Scientist: The surface this binder covers on glutathione peroxidase is mostly loops, with exposed leucine and aromatic side chains among polar ones.

The target is: MASQSNTKSVHDFTVKDARGNDVNLADYKGKVLLLVNVASQCGLTNSNYTELNQLYEKYKGKGLEILAFPCNQFGAQEPGTNEEIVEFACTRFKAEFPIFDKVDVNGDNAAPLYKFLKSSKGGLFGDSIKWNFSKFLVDKDGNVVDRYAPTTSPLSIEKDIKKLLDA

The starting 69-residue minibinder is: DFLLEMLRKEMMRLAKEEKKEELKAYIREQFAKGNLTEELWDYMADNDDSEEAYDYLLAVIEEFEKEKQ

Predicted starting complex, target first:
């Protein structure tokens, strides 16, 4: 009977980086991961990138990784190429966390990783991502432990991140 | 379609006016009716007419979900 979905891990997935290279997420074993769908042209962009940088600077040496996935599905607010998106993040915000290949997060063509994330932590009103800057928190073993709305600031997640890092 | 637009208009109106308790009550009512579906949220995201109000709505939704857990 037992479904294998309850024992699956973020580490079972391979994604594309911004240059199109495969990245096996098993390479992140032992790290706490914060996965965020991002956009360059959203009203939430400045605050989220600023606070994500602050978290990353503080905790990257302690085992935090922030994995950013550009997505154009919400208001068409991420229209650029991967190169343009990375350039924006690096020049405007000095982002040091990895920016991956642009993906869909909802619908039939959603990235397999996002189908897994949504199925692991859904909401009362369904599993769909509702807007830019939704966040998923993943422990060192690759288990999805929490999901945060777009309006939850990255710094407000700090306590949860510390808890997982100290585990 | 007509139902989705009716829901969008009322939730956005209450969000623009920042009527949190009325918005929660409306959400509670529509949740009980089964009207708060993934199709609605896709529609809301495609038809956003005010990012500030939509952000407010999302925060109220998150608060409602936490109260149900």
């Amino acid at each position: 009977m037992a479904s294998q979905s309850n024992t699956k891990s973020v580490h079972d997935f391979t994604v594309k980086d911004a240059r199109g290279n495969d990245v096996n997420l098993a390479d992140y074993k032992g790290k706490v991961l914060l996965l965020v769908n991002v956009a360059s042209q959203c009203g939430l962009t400045n605050s989220n990138y600023t606070e994500l940088n602050q978290l990353y600077e503080k905790y990257k040496g302690k085992g935090l990784e922030i994995l950013a996935f550009p997505c154009n599905q919400f208001g068409a607010q991420e229209p650029g190429t991967n190169e343009e998106i990375v350039e924006f993040a690096c020049t405007r915000f000095k982002a040091e966390f990895p920016i991956f290949d642009k993906v869909d997060v909802n619908g039939d063509n959603a990235a397999p990783l996002y189908k897994f994330l949504k199925s692991s932590k859904g909401g009362l009103f369904g599993d769909s991502i509702k807007w830019n800057f939704s966040k998923f928190l993943v422990d060192k073993d690759g288990n999805v432990v929490d999901r945060y709305a777009p309006t939850t600031s990255p710094l407000s997640i700090e306590k949860d991140i510390k808890k997982l890092l100290d585990a | 379609d007509f139902l989705l637009e009716m829901l969008r208009k009322e939730m956005m109106r209450l969000a623009k006016e920042e009527k949190k308790e009325e918005l929660k009550a409306y959400i509670r009512e529509q949740f009980a009716k089964g009207n708060l579906t993934e199709e609605l949220w896709d529609y809301m995201a495609d038809n956003d007419d005010s990012e500030e109000a939509y952000d407010y709505l999302l925060a109220v939704i998150e608060e409602f979900e936490k109260e149900k857990q």

How do they meet?

Colleague: The structures and binding effects we discuss are inferred by computation, not observed. The binder's Phe31, Leu36, Trp41 and the end of helix 4 gather around target Leu124 and Phe125. Binder Glu38 reaches target Gly126 through Ser128, while binder Ala45, Tyr54 and Leu58 touch target Trp131. Each variant is built on, and compared with, the best design so far, our baseline.

Scientist: If we put leucine in place of Trp41 and phenylalanine in place of Glu65, do we lose affinity?

Colleague: Yes, predicted affinity falls. Trp41, in helix 3, lies against target Phe125 and Lys130, and Glu65, in helix 4, hydrogen-bonds to the target's Leu124 backbone. Phenylalanine cannot make that bond, but the variant has no reliable modelled placement, and neither mutation can be singled out.

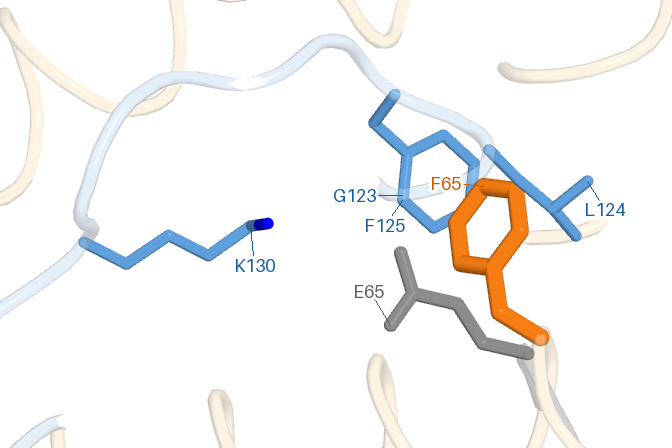
Phenylalanine (orange) in place of Glu65 (gray), overlaid on the earlier pose, with target Leu124, Phe125 and Lys130 in blue. These views use one predicted model apiece and draw its polar contacts as dashes; the text counts only contacts that most of the models share.

Scientist: Is the variant with glycine in place of both Leu36 and Glu65 predicted to bind more strongly?

Colleague: No, it is predicted to bind more weakly. Leu36, in a binder loop, touches target Phe125. Glycines remove both side chains and may loosen the backbone, though the pose is too uncertain to show new contacts.

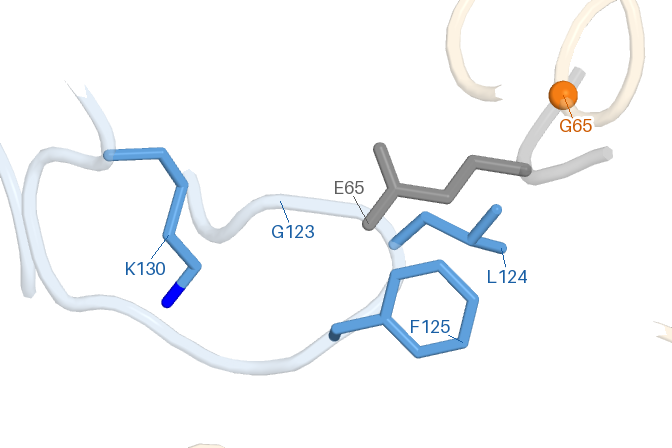
Glycine in place of Glu65, with target Leu124, Phe125 and Lys130.

Scientist: Will the target be bound less tightly with isoleucine in place of Asp55?

Colleague: No, far more tightly by prediction, and this becomes the baseline. Asp55, in helix 4, touches target Leu44 and Thr151. Isoleucine keeps only Leu44, but probably suits that greasy neighbour much better than a carboxylate, which is costly to remove from water. Binder Asp42 also gains a hydrogen bond to target Ser128, and binder Ala59 meets Thr151.

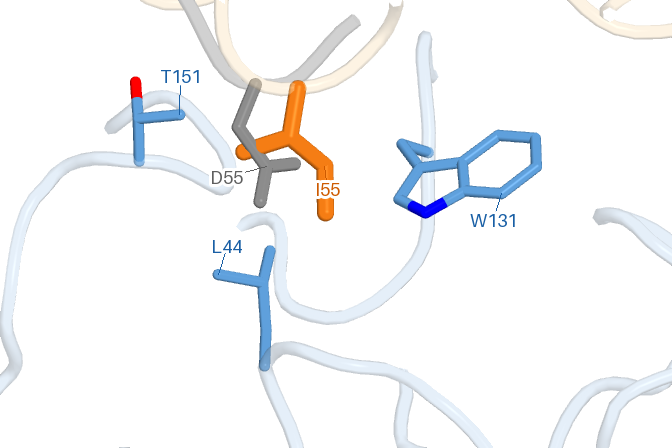
Isoleucine in place of Asp55, with target Leu44, Trp131 and Thr151.

Scientist: What is the impact on binding of valine in place of Trp41 and tryptophan in place of Leu58?

Colleague: Predicted strength decreases sharply. Valine still touches target Phe125 and Lys130, while position 58, in helix 4, trades target Trp131 for Phe125. Binder Phe31 and Phe64 lose Phe125, so relocating the large ring may disrupt the cluster, although either mutation could be responsible.

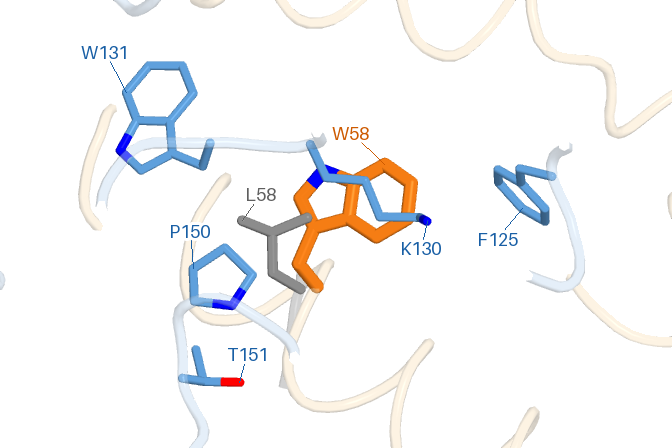
Tryptophan in place of Leu58, with target Phe125, Lys130 and Trp131.

Scientist: If we put valine in place of Glu65, do we lose affinity?

Colleague: Yes, computed affinity falls. Valine stays against target Leu124 but loses the backbone hydrogen bond and the contact with target Phe125, which binder Phe31 and Phe64 also lose. Glutamate's reach and polar tip may help hold this loop.

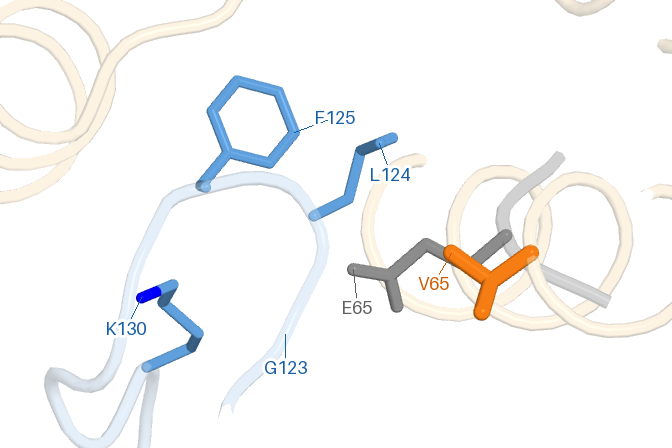
Valine in place of Glu65, with target Leu124 and Phe125.

Scientist: Is the variant with valine in place of Leu36 predicted to bind more strongly?

Colleague: No, weaker binding is expected. Both side chains touch target Phe125, but binder Glu38 loses a hydrogen bond to target Ser128. The shorter, branched valine may shift how the binder's loop sits.

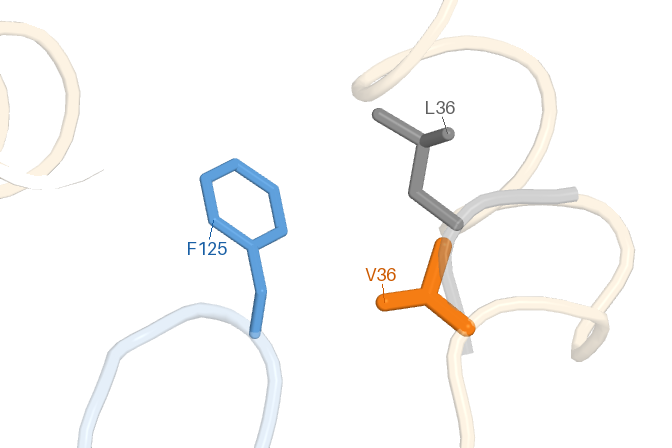
Valine in place of Leu36, with target Phe125.

Scientist: Will the target be bound less tightly with alanine in place of Ile61?

Colleague: No, it is modelled as more tightly bound, so alanine joins the baseline. This helix 4 position still touches target Phe125, while binder Phe31 and Glu65 lose that contact. A small, helix-favoring residue may accommodate the ring better, but the contacts alone don't explain the gain.

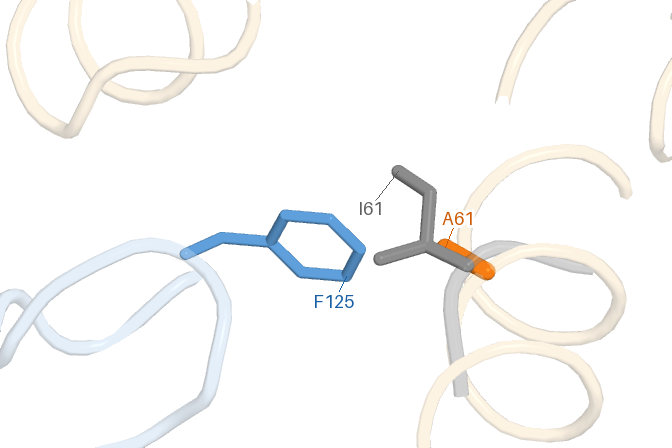
Alanine in place of Ile61, with target Phe125.

Scientist: How does aspartate in place of Glu38 affect binding strength?

Colleague: Predicted strength is about the same, so the baseline stands. From helix 3, glutamate hydrogen-bonds to target Ser128 through both its side chain and backbone. Aspartate instead bonds to the backbones of target Asp127 and Ser128, but approaches Asp127's negative charge, so the effects may cancel.

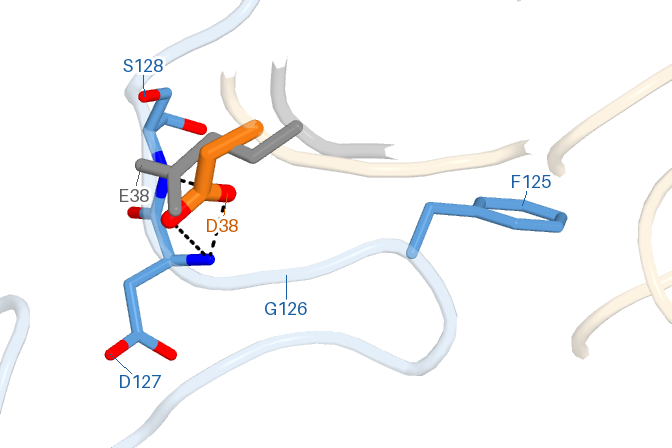
Aspartate in place of Glu38, with target Gly126, Asp127 and Ser128.

Scientist: With leucine in place of Phe31 and proline in place of Asp48, do we lose affinity?

Colleague: No, predicted affinity is kept, though neither is carried forward. Leucine, in helix 2, preserves the hydrophobic contact with target Leu124. The binder's loop residue Asp48 only grazes target Trp131, so little seems lost when proline makes no lasting contact.

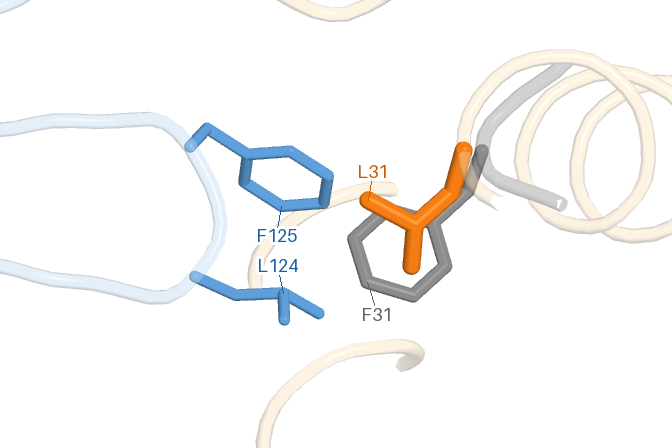
Leucine in place of Phe31, with target Leu124 and Phe125.

Scientist: Is the variant with aspartate in place of both Glu38 and Glu62 predicted to bind more strongly?

Colleague: Yes, the prediction is stronger binding, and both enter the baseline. Asp38 again bonds to the target loop's backbone. Position 62, in helix 4, stays against target Ala149 but loses hydrogen bonds to target Thr151 and Thr152. Since Asp38 alone is neutral, Asp62 or the pairing seems to matter, for reasons the contacts leave unclear.

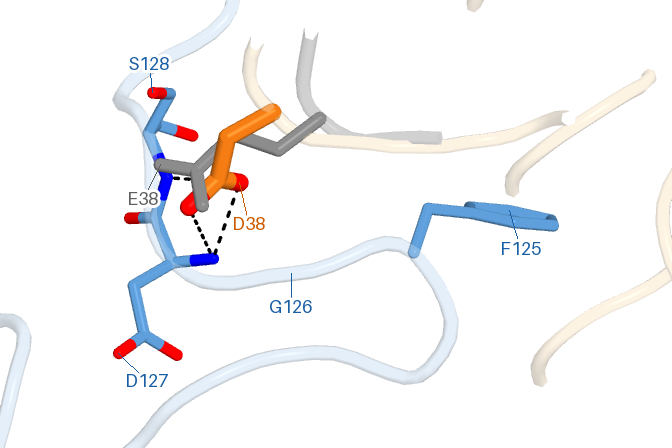
Aspartate in place of Glu38, with target Phe125 through Ser128.

Scientist: Will the target be bound less tightly with valine in place of Ala45?

Colleague: No, about equally tightly by prediction, and alanine stays. Both reach target Phe74 and Trp131 from helix 3, so that aromatic patch seems to tolerate the extra bulk without rewarding it.

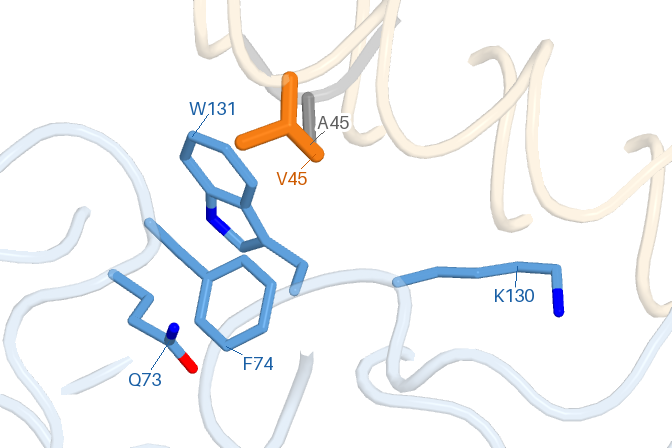
Valine in place of Ala45, with target Phe74 and Trp131.

Scientist: What is the impact of isoleucine in place of Phe31 and tyrosine in place of Asp48?

Colleague: Computed binding strength is essentially unaffected, and the baseline stands. Isoleucine keeps target Leu124 and Phe125, and tyrosine rests more fully against target Trp131 than aspartate does. Added contact need not mean added affinity.

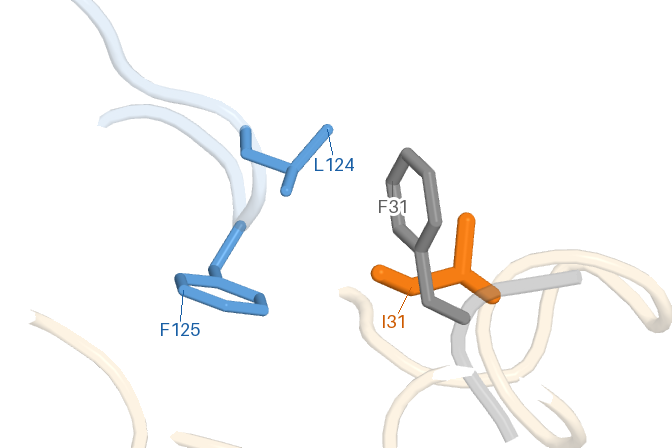
Isoleucine in place of Phe31, with target Leu124 and Phe125.

Scientist: If we put alanine in place of Asp42 and phenylalanine in place of Tyr54, do we lose affinity?

Colleague: No, predicted affinity holds, leaving the baseline unchanged. Position 42, in helix 3, loses its hydrogen bond to target Ser128. Position 54, in helix 4, loses its bond to the target's Lys130 backbone but keeps its ring on Trp131. Binder Asp38 may compensate, gaining a bond to Ser128 and a salt bridge with Lys130.

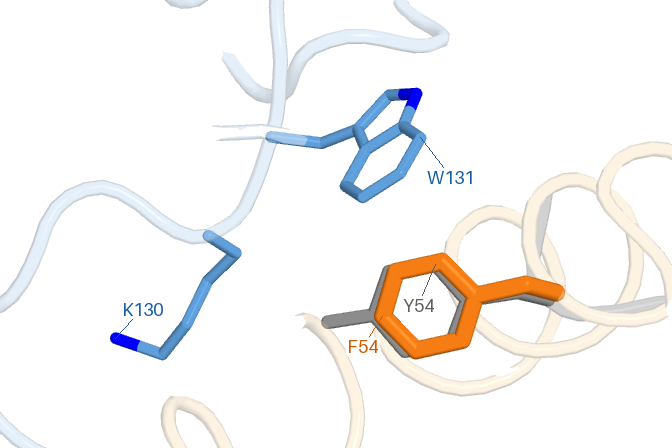
Phenylalanine in place of Tyr54, with target Lys130 and Trp131.

Scientist: Is the variant with valine in place of Phe64 and leucine in place of Lys68 predicted to bind more strongly?

Colleague: Yes, stronger binding is expected, and both are carried forward. Near the end of helix 4, Phe64 touches target Leu124 and Phe125, and Lys68 touches Leu124. Both replacements settle on Phe125, whose backbone gains a hydrogen bond from binder Trp41. The aliphatic pair may enclose the ring better, though their contributions cannot be separated.

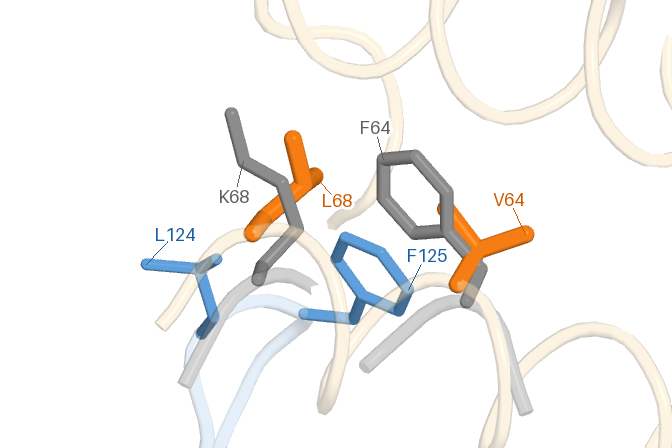
Valine in place of Phe64 and leucine in place of Lys68, with target Leu124 and Phe125.

Scientist: Will the target be bound less tightly with tryptophan in place of Leu36 and serine in place of Asp42?

Colleague: Yes, less tightly by prediction. Tryptophan still touches target Phe125, but serine loses the bond to target Ser128, and binder Ala45 and Leu58 part from target Phe74 and Lys130, respectively. The bulky ring may displace the binder, though serine could contribute too.

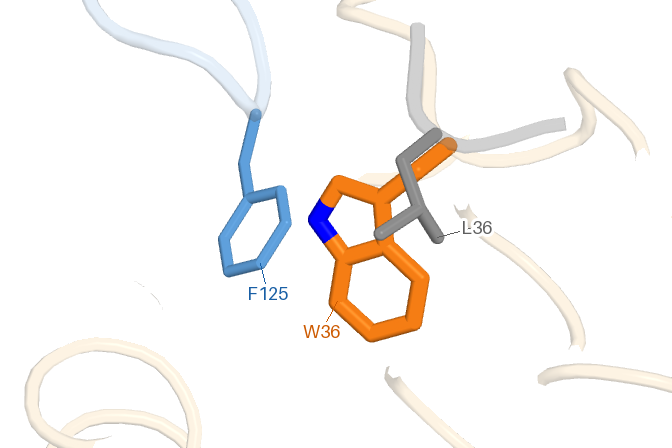
Tryptophan in place of Leu36, with target Phe125.

Scientist: How does methionine in place of Leu68 affect binding strength?

Colleague: Modelled strength hardly changes, so leucine stays. Methionine keeps target Phe125 and also reaches Leu124, suggesting that either hydrophobic chain serves here.

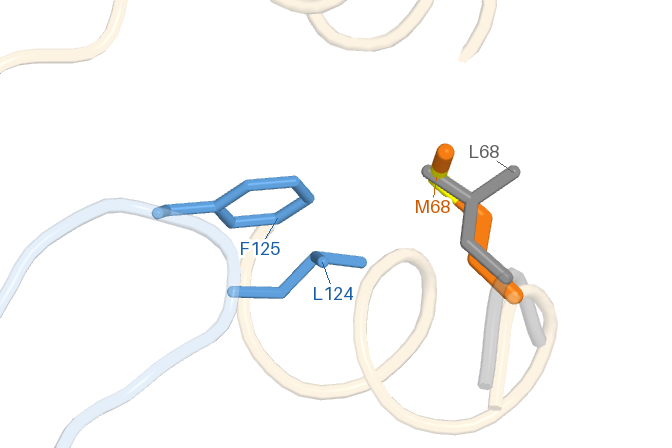
Methionine in place of Leu68, with target Leu124 and Phe125.

Scientist: If we put aspartate in place of Trp41, do we lose affinity?

Colleague: Yes, predicted affinity falls. Aspartate forms a salt bridge with target Lys130 but loses the hydrogen bond to the target's Phe125 backbone. The charge pair apparently cannot replace tryptophan's broad ring and hydrogen-bond donor.

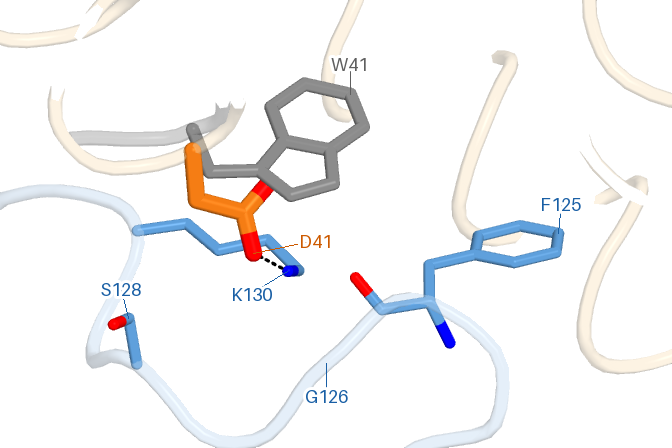
Aspartate in place of Trp41, with target Phe125 and Lys130.

Scientist: Which design comes out best overall?

Colleague: The one with aspartate in place of Glu38 and Glu62, isoleucine in place of Asp55, alanine in place of Ile61, valine in place of Phe64 and leucine in place of Lys68. It is predicted to bind far better than the start, with a confidently modelled interface.

Its sequence is: DFLLEMLRKEMMRLAKEEKKEELKAYIREQFAKGNLTDELWDYMADNDDSEEAYIYLLAVADEVEKELQ

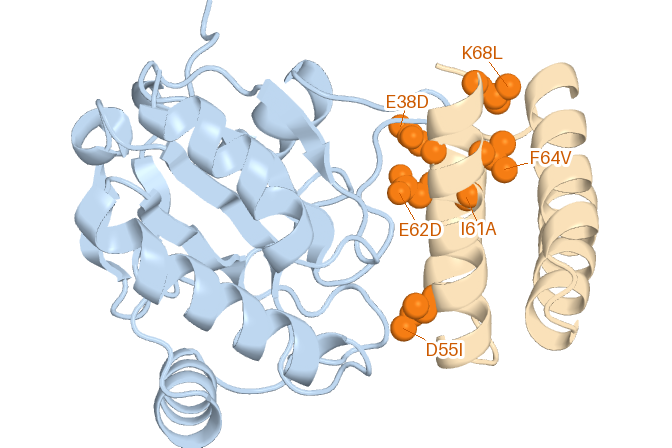
The final complex, with the target pale blue, the binder pale orange and side chains that differ from the start as orange spheres.

Scientist: So what does this target want from a binder?

Colleague: The predictions favor a hydrophobic residue at binder position 55, against target Leu44, and a fitted hydrophobic rim around target Phe125: leucine at 36, alanine at 61, and valine at 64 together with leucine or methionine at 68. They favor keeping binder Trp41 and Glu65, which hydrogen-bond to that loop's backbone, and pairing aspartates at 38 and 62. Binder Ala45, Tyr54 and Leu58 cover target Trp131, and positions 31 and 45 appear to accept other hydrophobic side chains.

They disfavor aspartate at 55 or 41 and valine at 36 or 65. Every variant that shrinks Trp41 or replaces Leu36 is predicted to bind more weakly, as is the one that moves tryptophan from 41 to 58.